Mutations in a nanobody designed against peptidoglycan-associated protein

Target, peptidoglycan-associated protein (possibly a single domain): MGETKIPSETIGTAAGIGETISEGRTSDPMHPIYFDFDRFNIRDDMKPVMEDNALFLLNYPEFRIEIQGNCDERGTNEYNLALGERRAKAAKAYLVNLGVNPDRIDTVSFGEERPLAPEHNEEAWAKNRRDDFVIIK

Starting nanobody (VHH): QVQLQESGGGLVQPGGSLRLSCAASGFISNNTIMRWYRQAPGEEREFVAFILVVNGHTNYADSVKGRFTISRDNGKNTLYLQMNSLKPEDTAVYFCVARRRGGPNSWGQGTQVTVSS

Backbone model:
């Protein structure tokens, strides 16, 4: 089957995709997802975001991504490195289950070492408990 | 925005089957996810099934797995829900829903399914 363009919409090319940040450290037009404390399951309110990320990847098969797992500061560095990896892998599994080829998806964990917000309060911690989706094609 | 119109609801006995249809007017693209929801009186809307337009991937609520099948007619802009082995618990208004990536849900008006002896 040949590549099919969508005839009645403005057809975006690959040009410009991944050149800017949508939120956190995630490449536009993808969106980060957020987690509850000490959890790596995909929250129900994040499932539409994961669906949107999958739809992008399925419609632009030329791109590869890196999913970067992140944690807030609470806990040991070693514990949070593992938790970040579980978060990244959970998001990868979700995308693969929606039909994205696993070879297009790398995972990495930064644990607690790359906070978006350095403050010691729940507002900052909630921002740091996330997966970022970075386009690497 | 797409407009959606459901049909095919009705009264059926337990163990019976119905096929719901949802005709979409307007453009449906590979950036669209289509769903069925249902709502029984006095209850919140409950997810039933979805299908991704881009690759035909489907997903089902546990309560309907193995009994219901979501599908699309690629050429006719129509979403279907084949409902087999119907139970009284399946009685509800069934809604067709479409959402483009990043956009809001578009809801149909609903069609009543009643499963009763």
């Amino acid at each position: 089957m040949g590549e099919t363009k969508i005839p009645s919409e403005t057809i975006g090319t690959a040009a410009g995709i991944g050149e800017t940040i949508s939120e956190g450290r995630t490449s536009d037009p993808m969106h980060p997802i957020y987690f509850d404390f000490d959890r790596f399951n995909i929250r129900d309110d994040m499932k539409p975001v994961m669906e949107d990320n999958a739809l992008f990847l399925l419609n632009y098969p030329e791109f590869r991504i890196e999913i970067q797992g992140n944690c807030d500061e609470r806990g040991t560095n070693e514990y949070n490195l593992a938790l970040g990896e579980r978060r990244a892998k959970a998001a990868k599994a979700y995308l693969v289950n929606l039909g994205v080829n696993p070879d297009r998806i790398d995972t990495v964990s930064f644990g607690e070492e790359r906070p978006l917000a350095p403050e010691h309060n729940e507002e900052a911690w909630a921002k740091n408990r996330r997966d970022d989706f970075v386009i690497i094609k | 925005q797409v407009q959606l119109q459901e049909s095919g609801g009705g009264l059926v006995q337990p163990g019976g089957s119905l096929r719901l249809s949802c005709a979409a007017s307007g453009f449906i693209s590979n950036n669209t996810i289509m769903r069925w929801y249902r709502q029984a009186p006095g209850e919140e809307r409950e997810f039933v099934a979805f299908i991704l337009v881009v690759n035909g991937h489907t997903n089902y609520a546990d309560s309907v797995k193995g009994r219901f099948t979501i599908s699309r007619d690629n050429g006719k802009n129509t979403l279907y829900l084949q409902m087999n082995s119907l139970k009284p618990e399946d009685t509800a208004v069934y809604f067709c829903v479409a959402r483009r990536r990043g956009g809001p849900n578009s809801w149909g008006q609903g069609t009543q399914v009643t499963v009763s002896s």

The site comprised helical target residues P48, E51, D52, L55, L58, N59 and V96 to L98, together with loop residues I6 to I11, P29, H31 and G99. It thus offered an acidic pair beside a patch of leucines. Every structure and every effect reported here came from computation, and none was measured. Numbering is sequential along each chain and follows no antibody scheme. All mutations were in the binder, and each trial modified the best design so far, termed the incumbent.

Trial 1 made S29->G in CDR1, where the serine only grazed target E9. With this mutation, binding was predicted to be poorer, and the starting design was kept. The glycine had no persistent contact with the target. Since little direct contact was lost, the cost may have come from a more flexible loop.

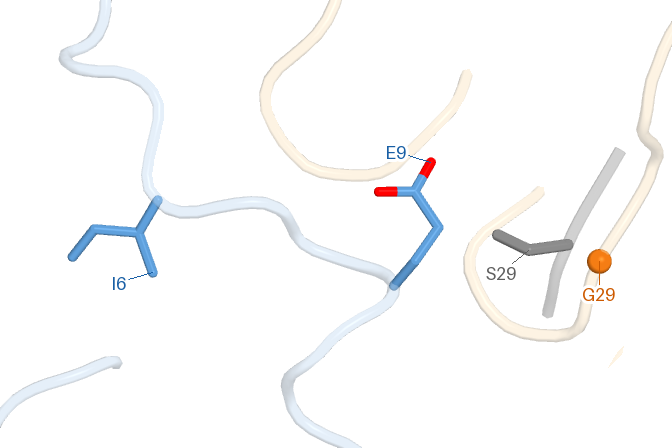
S29->G near target I6 and E9, with the old side chain in gray, the new one in orange and target residues in blue. Dashes in these pictures mark polar contacts in a single prediction; the description keeps to bonds found in a majority of the models.

Trial 2 made V54->S in CDR2, where the valine rested against target L58. The binder bearing it fell far short of the incumbent in the predictions and was dropped. It could not be placed reliably on the target. A small hydroxyl side chain probably could not replace the nonpolar contact between valine and leucine.

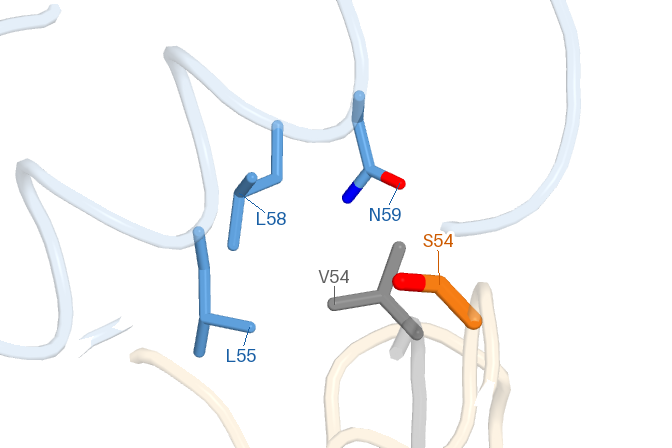
V54->S with target L55, L58 and N59.

Trial 3 made N30->Y in CDR1, at a residue whose backbone hydrogen-bonded to target N59. The binder with tyrosine was predicted to bind far less well than the incumbent and was discarded. No dependable pose emerged. Although a backbone bond needs no particular side chain, a bulky ring may have disturbed the loop that presented it.

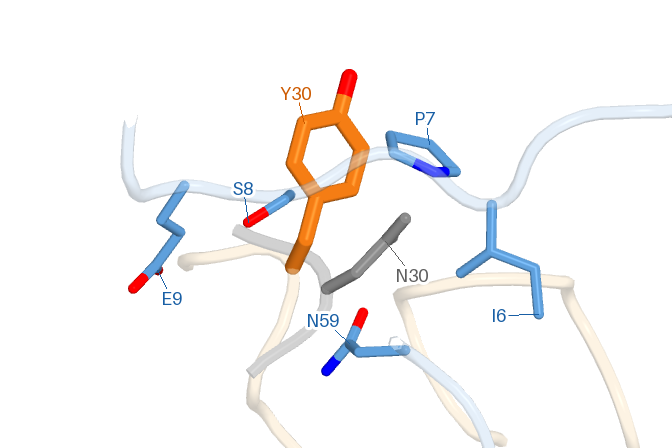
N30->Y with target I6, P7, S8, E9 and N59.

Trial 4 made S29->L, again replacing the serine that brushed target E9. When the binder carried leucine, its expected affinity fell sharply, and serine was retained. The binding geometry became uncertain. Taken with the glycine result, this suggested that a small polar residue suited this position beside an acidic side chain better than either a larger hydrophobic group or no side chain.

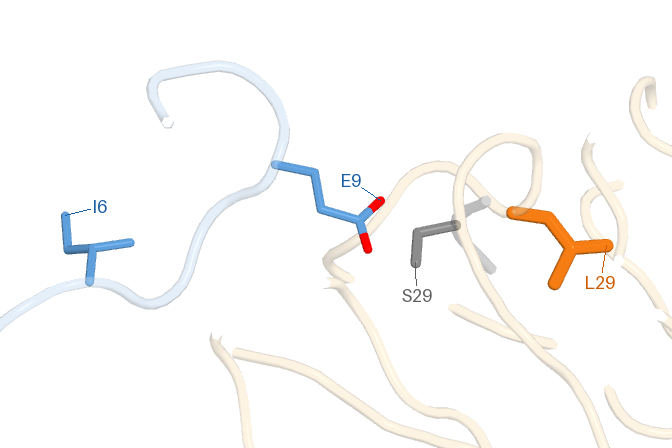
S29->L with target I6 and E9.

Trial 5 made L52->Q in CDR2, where the leucine lay against target L98. The computed effect on binding was favorable, and this variant became the incumbent. The glutamine contacted target L58 and hydrogen-bonded to the backbone of target L98. Elsewhere, binder H57 gained contact with target G99, and binder R99 with target P48. Glutamine probably suited the edge of the leucine patch because its methylene groups could meet nonpolar surface while its amide reached a backbone polar group.

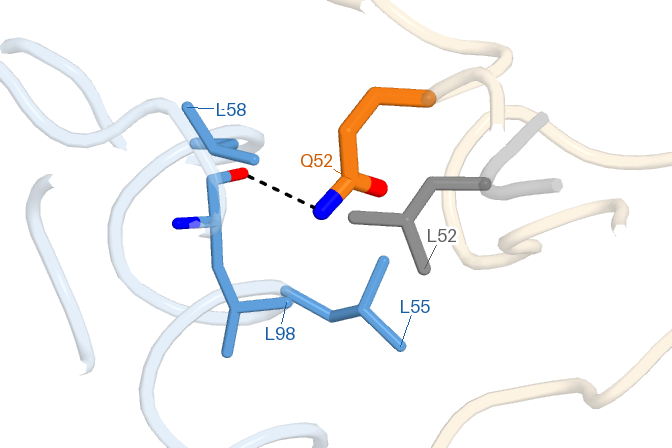
L52->Q with target L55, L58 and L98.

Trial 6 made R99->A in CDR3 of the Q52 design. The arginine had touched target P48 and formed salt bridges with target E51 and D52. Once the binder took on alanine, its modelled engagement was severely impaired, and the incumbent stood. No trustworthy complex was obtained. The likely cause was the loss of a long, positively charged side chain able to pair with both acids.

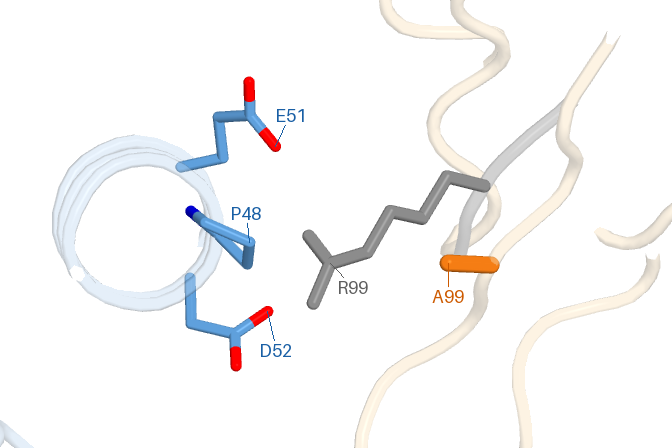
R99->A with target P48, E51 and D52.

Trial 7 combined T32->V/Q52->P. In CDR1, T32 had made only marginal contact with target L55, while Q52 had met target L58 and bonded to the backbone of target L98. With both mutations made, binding was expected to be much poorer, and neither was kept. The binder's position was unresolved. Proline lacks the side-chain amide of glutamine and may also have distorted CDR2, but its effect could not be separated from that of the valine.

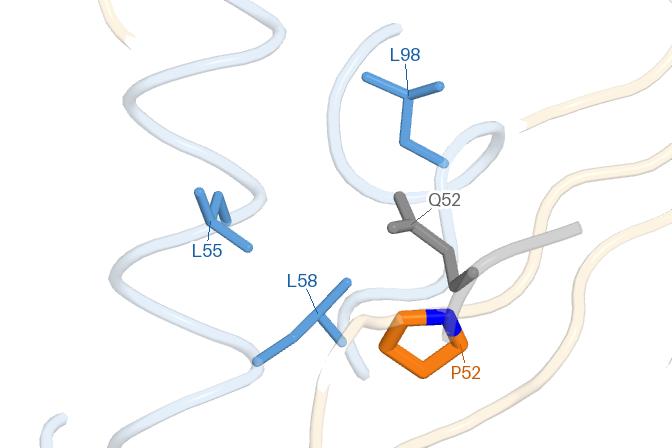
Q52->P with target L55, L58 and L98.

Trial 8 made R99->N, replacing the arginine that lay on target P48 and bridged target E51 and D52. The binder bearing asparagine greatly underperformed the incumbent in the predictions and was set aside. It had no well-defined pose. Asparagine can donate hydrogen bonds but is short and neutral, so polarity alone apparently did not substitute for the charge and reach of arginine.

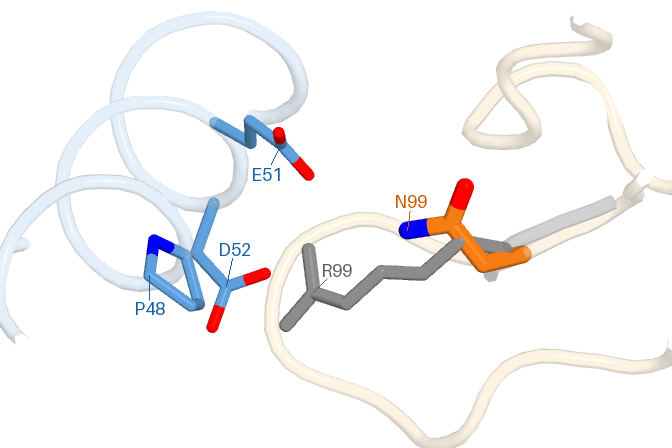
R99->N overlaid on the earlier design's pose, with target P48, E51 and D52.

Trial 9 combined H57->F/R99->I. In CDR2, H57 had bonded to the backbone of target N97 and touched target L98 and G99, while R99 had engaged target P48, E51 and D52. The binder with both mutations was computed to bind far more weakly than the incumbent, which was retained. Its contacts could not be assigned. Neither new side chain could form the former polar bonds, but loss of the arginine may have sufficed, so the trial said little about phenylalanine.

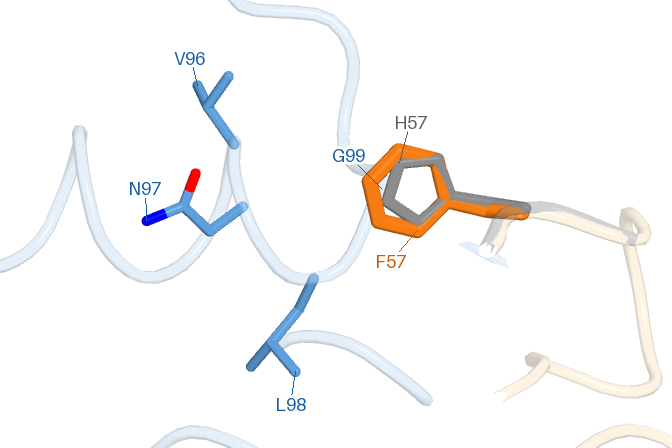
H57->F overlaid on the earlier design's pose, with target V96, N97, L98 and G99.

Trial 10 made N30->K at the CDR1 residue whose backbone bonded to target N59. When the binder carried lysine, its predicted affinity fell, and asparagine stayed. The backbone hydrogen bond persisted, so the contacts did not explain the decline.

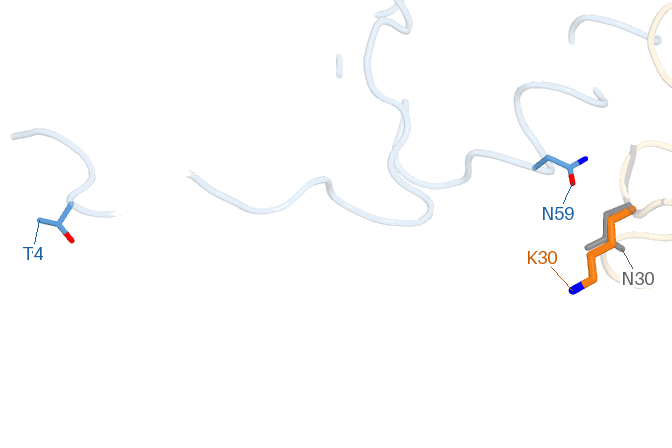
N30->K with target T4 and N59.

Trial 11 combined S29->P/N55->P. In this incumbent, S29 had no lasting target contact, and N55 in CDR2 only skimmed target L58 and G99. The modelled effect on binding was strongly detrimental, and the pair was rejected. No reliable pose was found. Proline restricts the backbone and removes its amide hydrogen, so either mutation could have reshaped a loop and displaced neighboring residues that did contact the target.

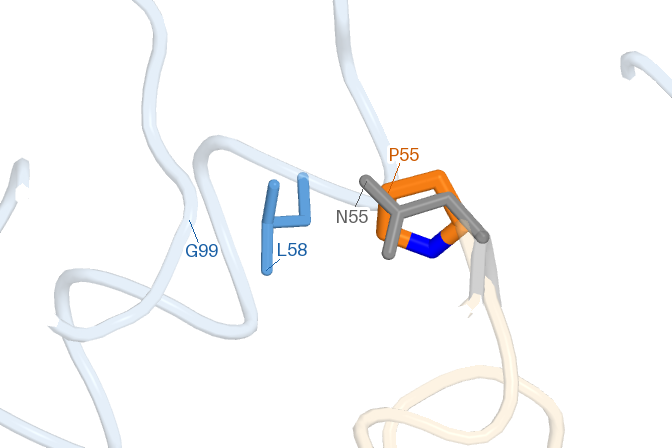
N55->P overlaid on the earlier design's pose, with target L58 and G99.

Trial 12 combined V54->P/N55->S in CDR2. The valine had leaned on target L58, and the asparagine had lightly touched target L58 and G99. When the binder took on this pair, its engagement was predicted to be greatly impaired, and the incumbent was unchanged. The complex was poorly defined. Lost valine packing or an altered turn was plausible, although neither mutation was tested alone.

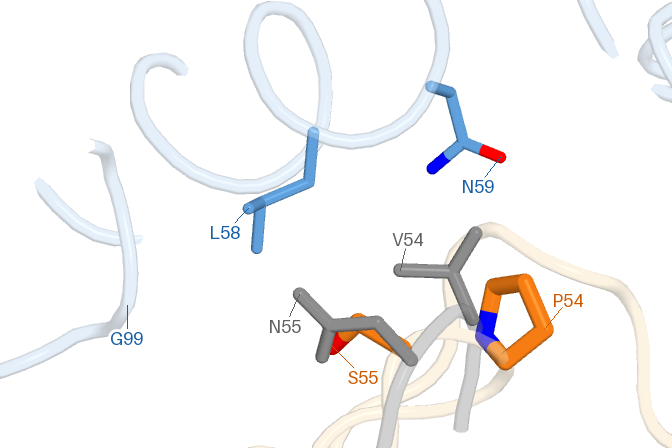
V54->P/N55->S overlaid on the earlier design's pose, with target L58, N59 and G99.

Trial 13 made N30->Y, now in the Q52 design, where the backbone of N30 still bonded to target N59. With this mutation, binding was again predicted to be far poorer, and it was not adopted. The binder could not be positioned with confidence. Both larger residues tried here had fared worse than asparagine, which suggested a preference for a compact side chain, with flexible lysine less disruptive than an aromatic ring.

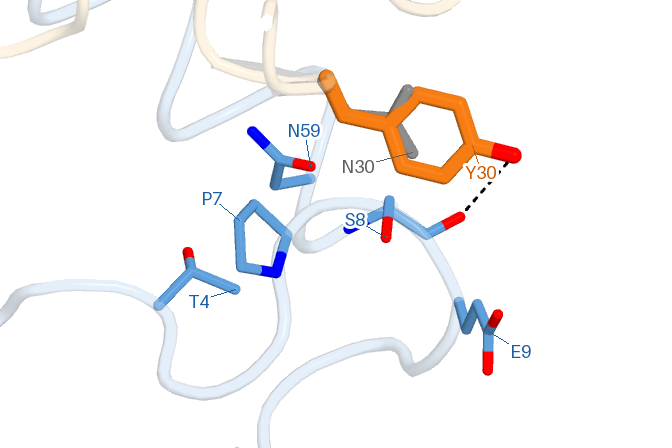
N30->Y with target T4, P7, S8, E9 and N59.

Trial 14 combined T32->N/R101->A. The threonine had scarcely reached target L55, whereas R101 in CDR3 had lain across target D52, L55 and F56. The binder bearing both performed far below the incumbent in the calculations and was discarded. No credible pose resulted. Alanine would cover much less of this surface than arginine, which might explain the loss, but the asparagine could also have contributed.

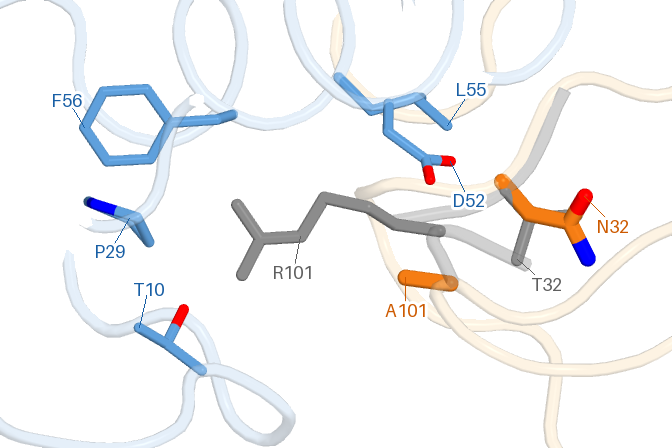
T32->N/R101->A overlaid on the earlier design's pose, with target T10, P29, D52, L55 and F56.

Trial 15 combined Q52->M/R101->Y. The glutamine had contacted target L58 and bonded to the backbone of target L98, and the arginine had covered target D52, L55 and F56. The binder with both mutations was predicted to outbind the incumbent and replaced it.

M52 gave up the backbone hydrogen bond and nestled against target L55 and L58. Y101 kept contact with target D52 and L55, touched target I11 in place of F56, and hydrogen-bonded to the backbone of target P29. Binder I33 also gained contacts with target E51 and L55. Flexible, nonpolar methionine plausibly fitted the leucine patch. R101 had provided packing without a salt bridge, a role that a tyrosine ring could probably fill while adding a hydroxyl group. Neither mutation was isolated, so the gain could be credited only to the pair.

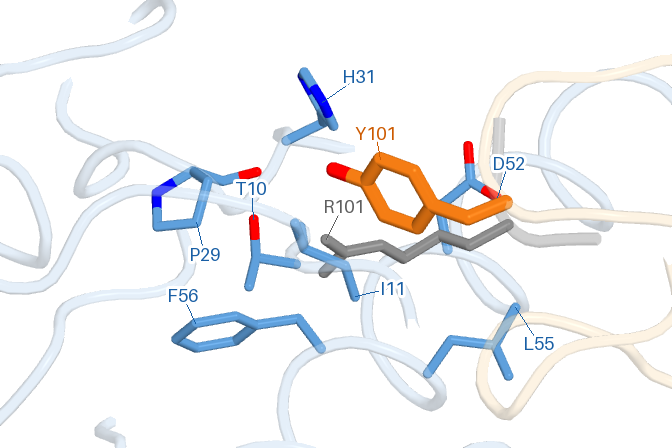
R101->Y with target T10, I11, P29, H31, D52, L55 and F56.

Trial 16 added F27->W/F50->Y to the M52/Y101 design. F27 in CDR1 had rested on target P7, and F50 in CDR2 on target L98. The predicted effect on binding was detrimental, and both phenylalanines were kept. W27 lost the contact with target P7 and only grazed target E3. Y50 still touched target L98 and added a hydrogen bond to the backbone of target N97, and the binder's own N59 also bonded to target N97. The lost packing may have outweighed these bonds, whose formation requires polar groups to shed water, but the two mutations were not separated.

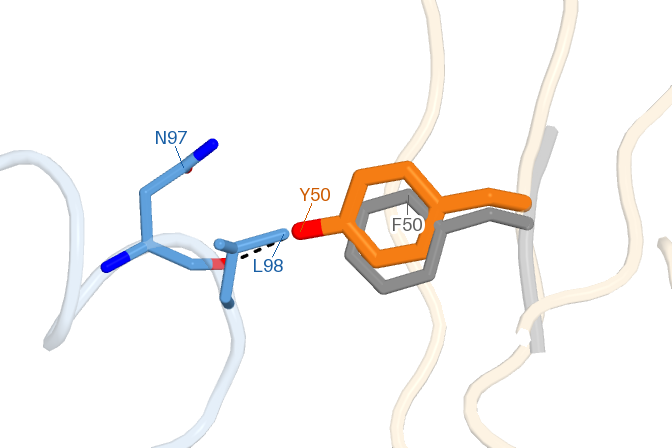
F50->Y with target N97 and L98.

The best design overall was that of trial 15, which differed from the start by L52->M/R101->Y. It was predicted to bind better than the starting nanobody, and its interface was modelled with confidence.

Final sequence: QVQLQESGGGLVQPGGSLRLSCAASGFISNNTIMRWYRQAPGEEREFVAFIMVVNGHTNYADSVKGRFTISRDNGKNTLYLQMNSLKPEDTAVYFCVARRYGGPNSWGQGTQVTVSS

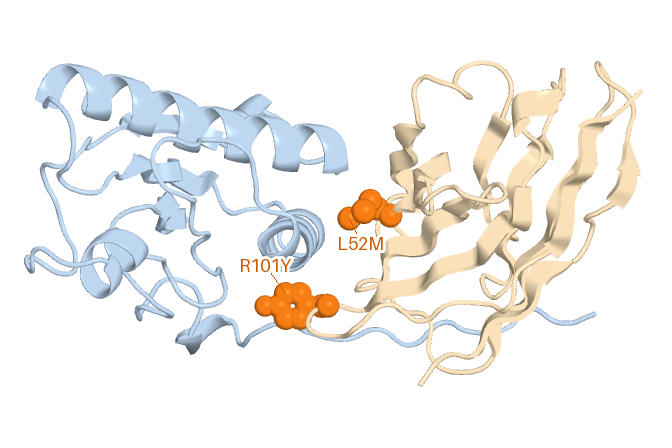
The final complex, with the target in pale blue, the binder in pale orange and side chains that differ from the start as orange spheres.

Overall, the predictions favored a binder that met the target's acids with positive charge. The best-supported case was binder R99, which paired with target E51 and D52 and tolerated none of the replacements tried. In the final model, binder R35 also paired with target E51 and binder R100 with target E9. Binder N31 hydrogen-bonded to target E9 and N59, and the backbone of binder G102 to target D52, although these four positions were never varied.

Against target L55, L58 and L98, the favored design placed nonpolar binder residues I33, F50, M52 and V54. At the margins of that patch, it used side chains that both packed and bonded to the target backbone, namely binder H57 and Y101. At binder position 52, a long, flexible side chain appeared preferable to leucine, whether glutamine alone or methionine together with Y101.

The predictions also favored keeping the small polar residues S29 and N30 in CDR1. They disfavored bulk at either position, glycine at binder position 29, serine in place of binder V54, and loss of the binder's R99 charge. Every pair that put proline into CDR1 or CDR2 fared much worse, as did the pair that shortened binder residue 101 to alanine. Enlarging binder F27 and F50 together lowered predicted binding despite the added hydrogen bonds.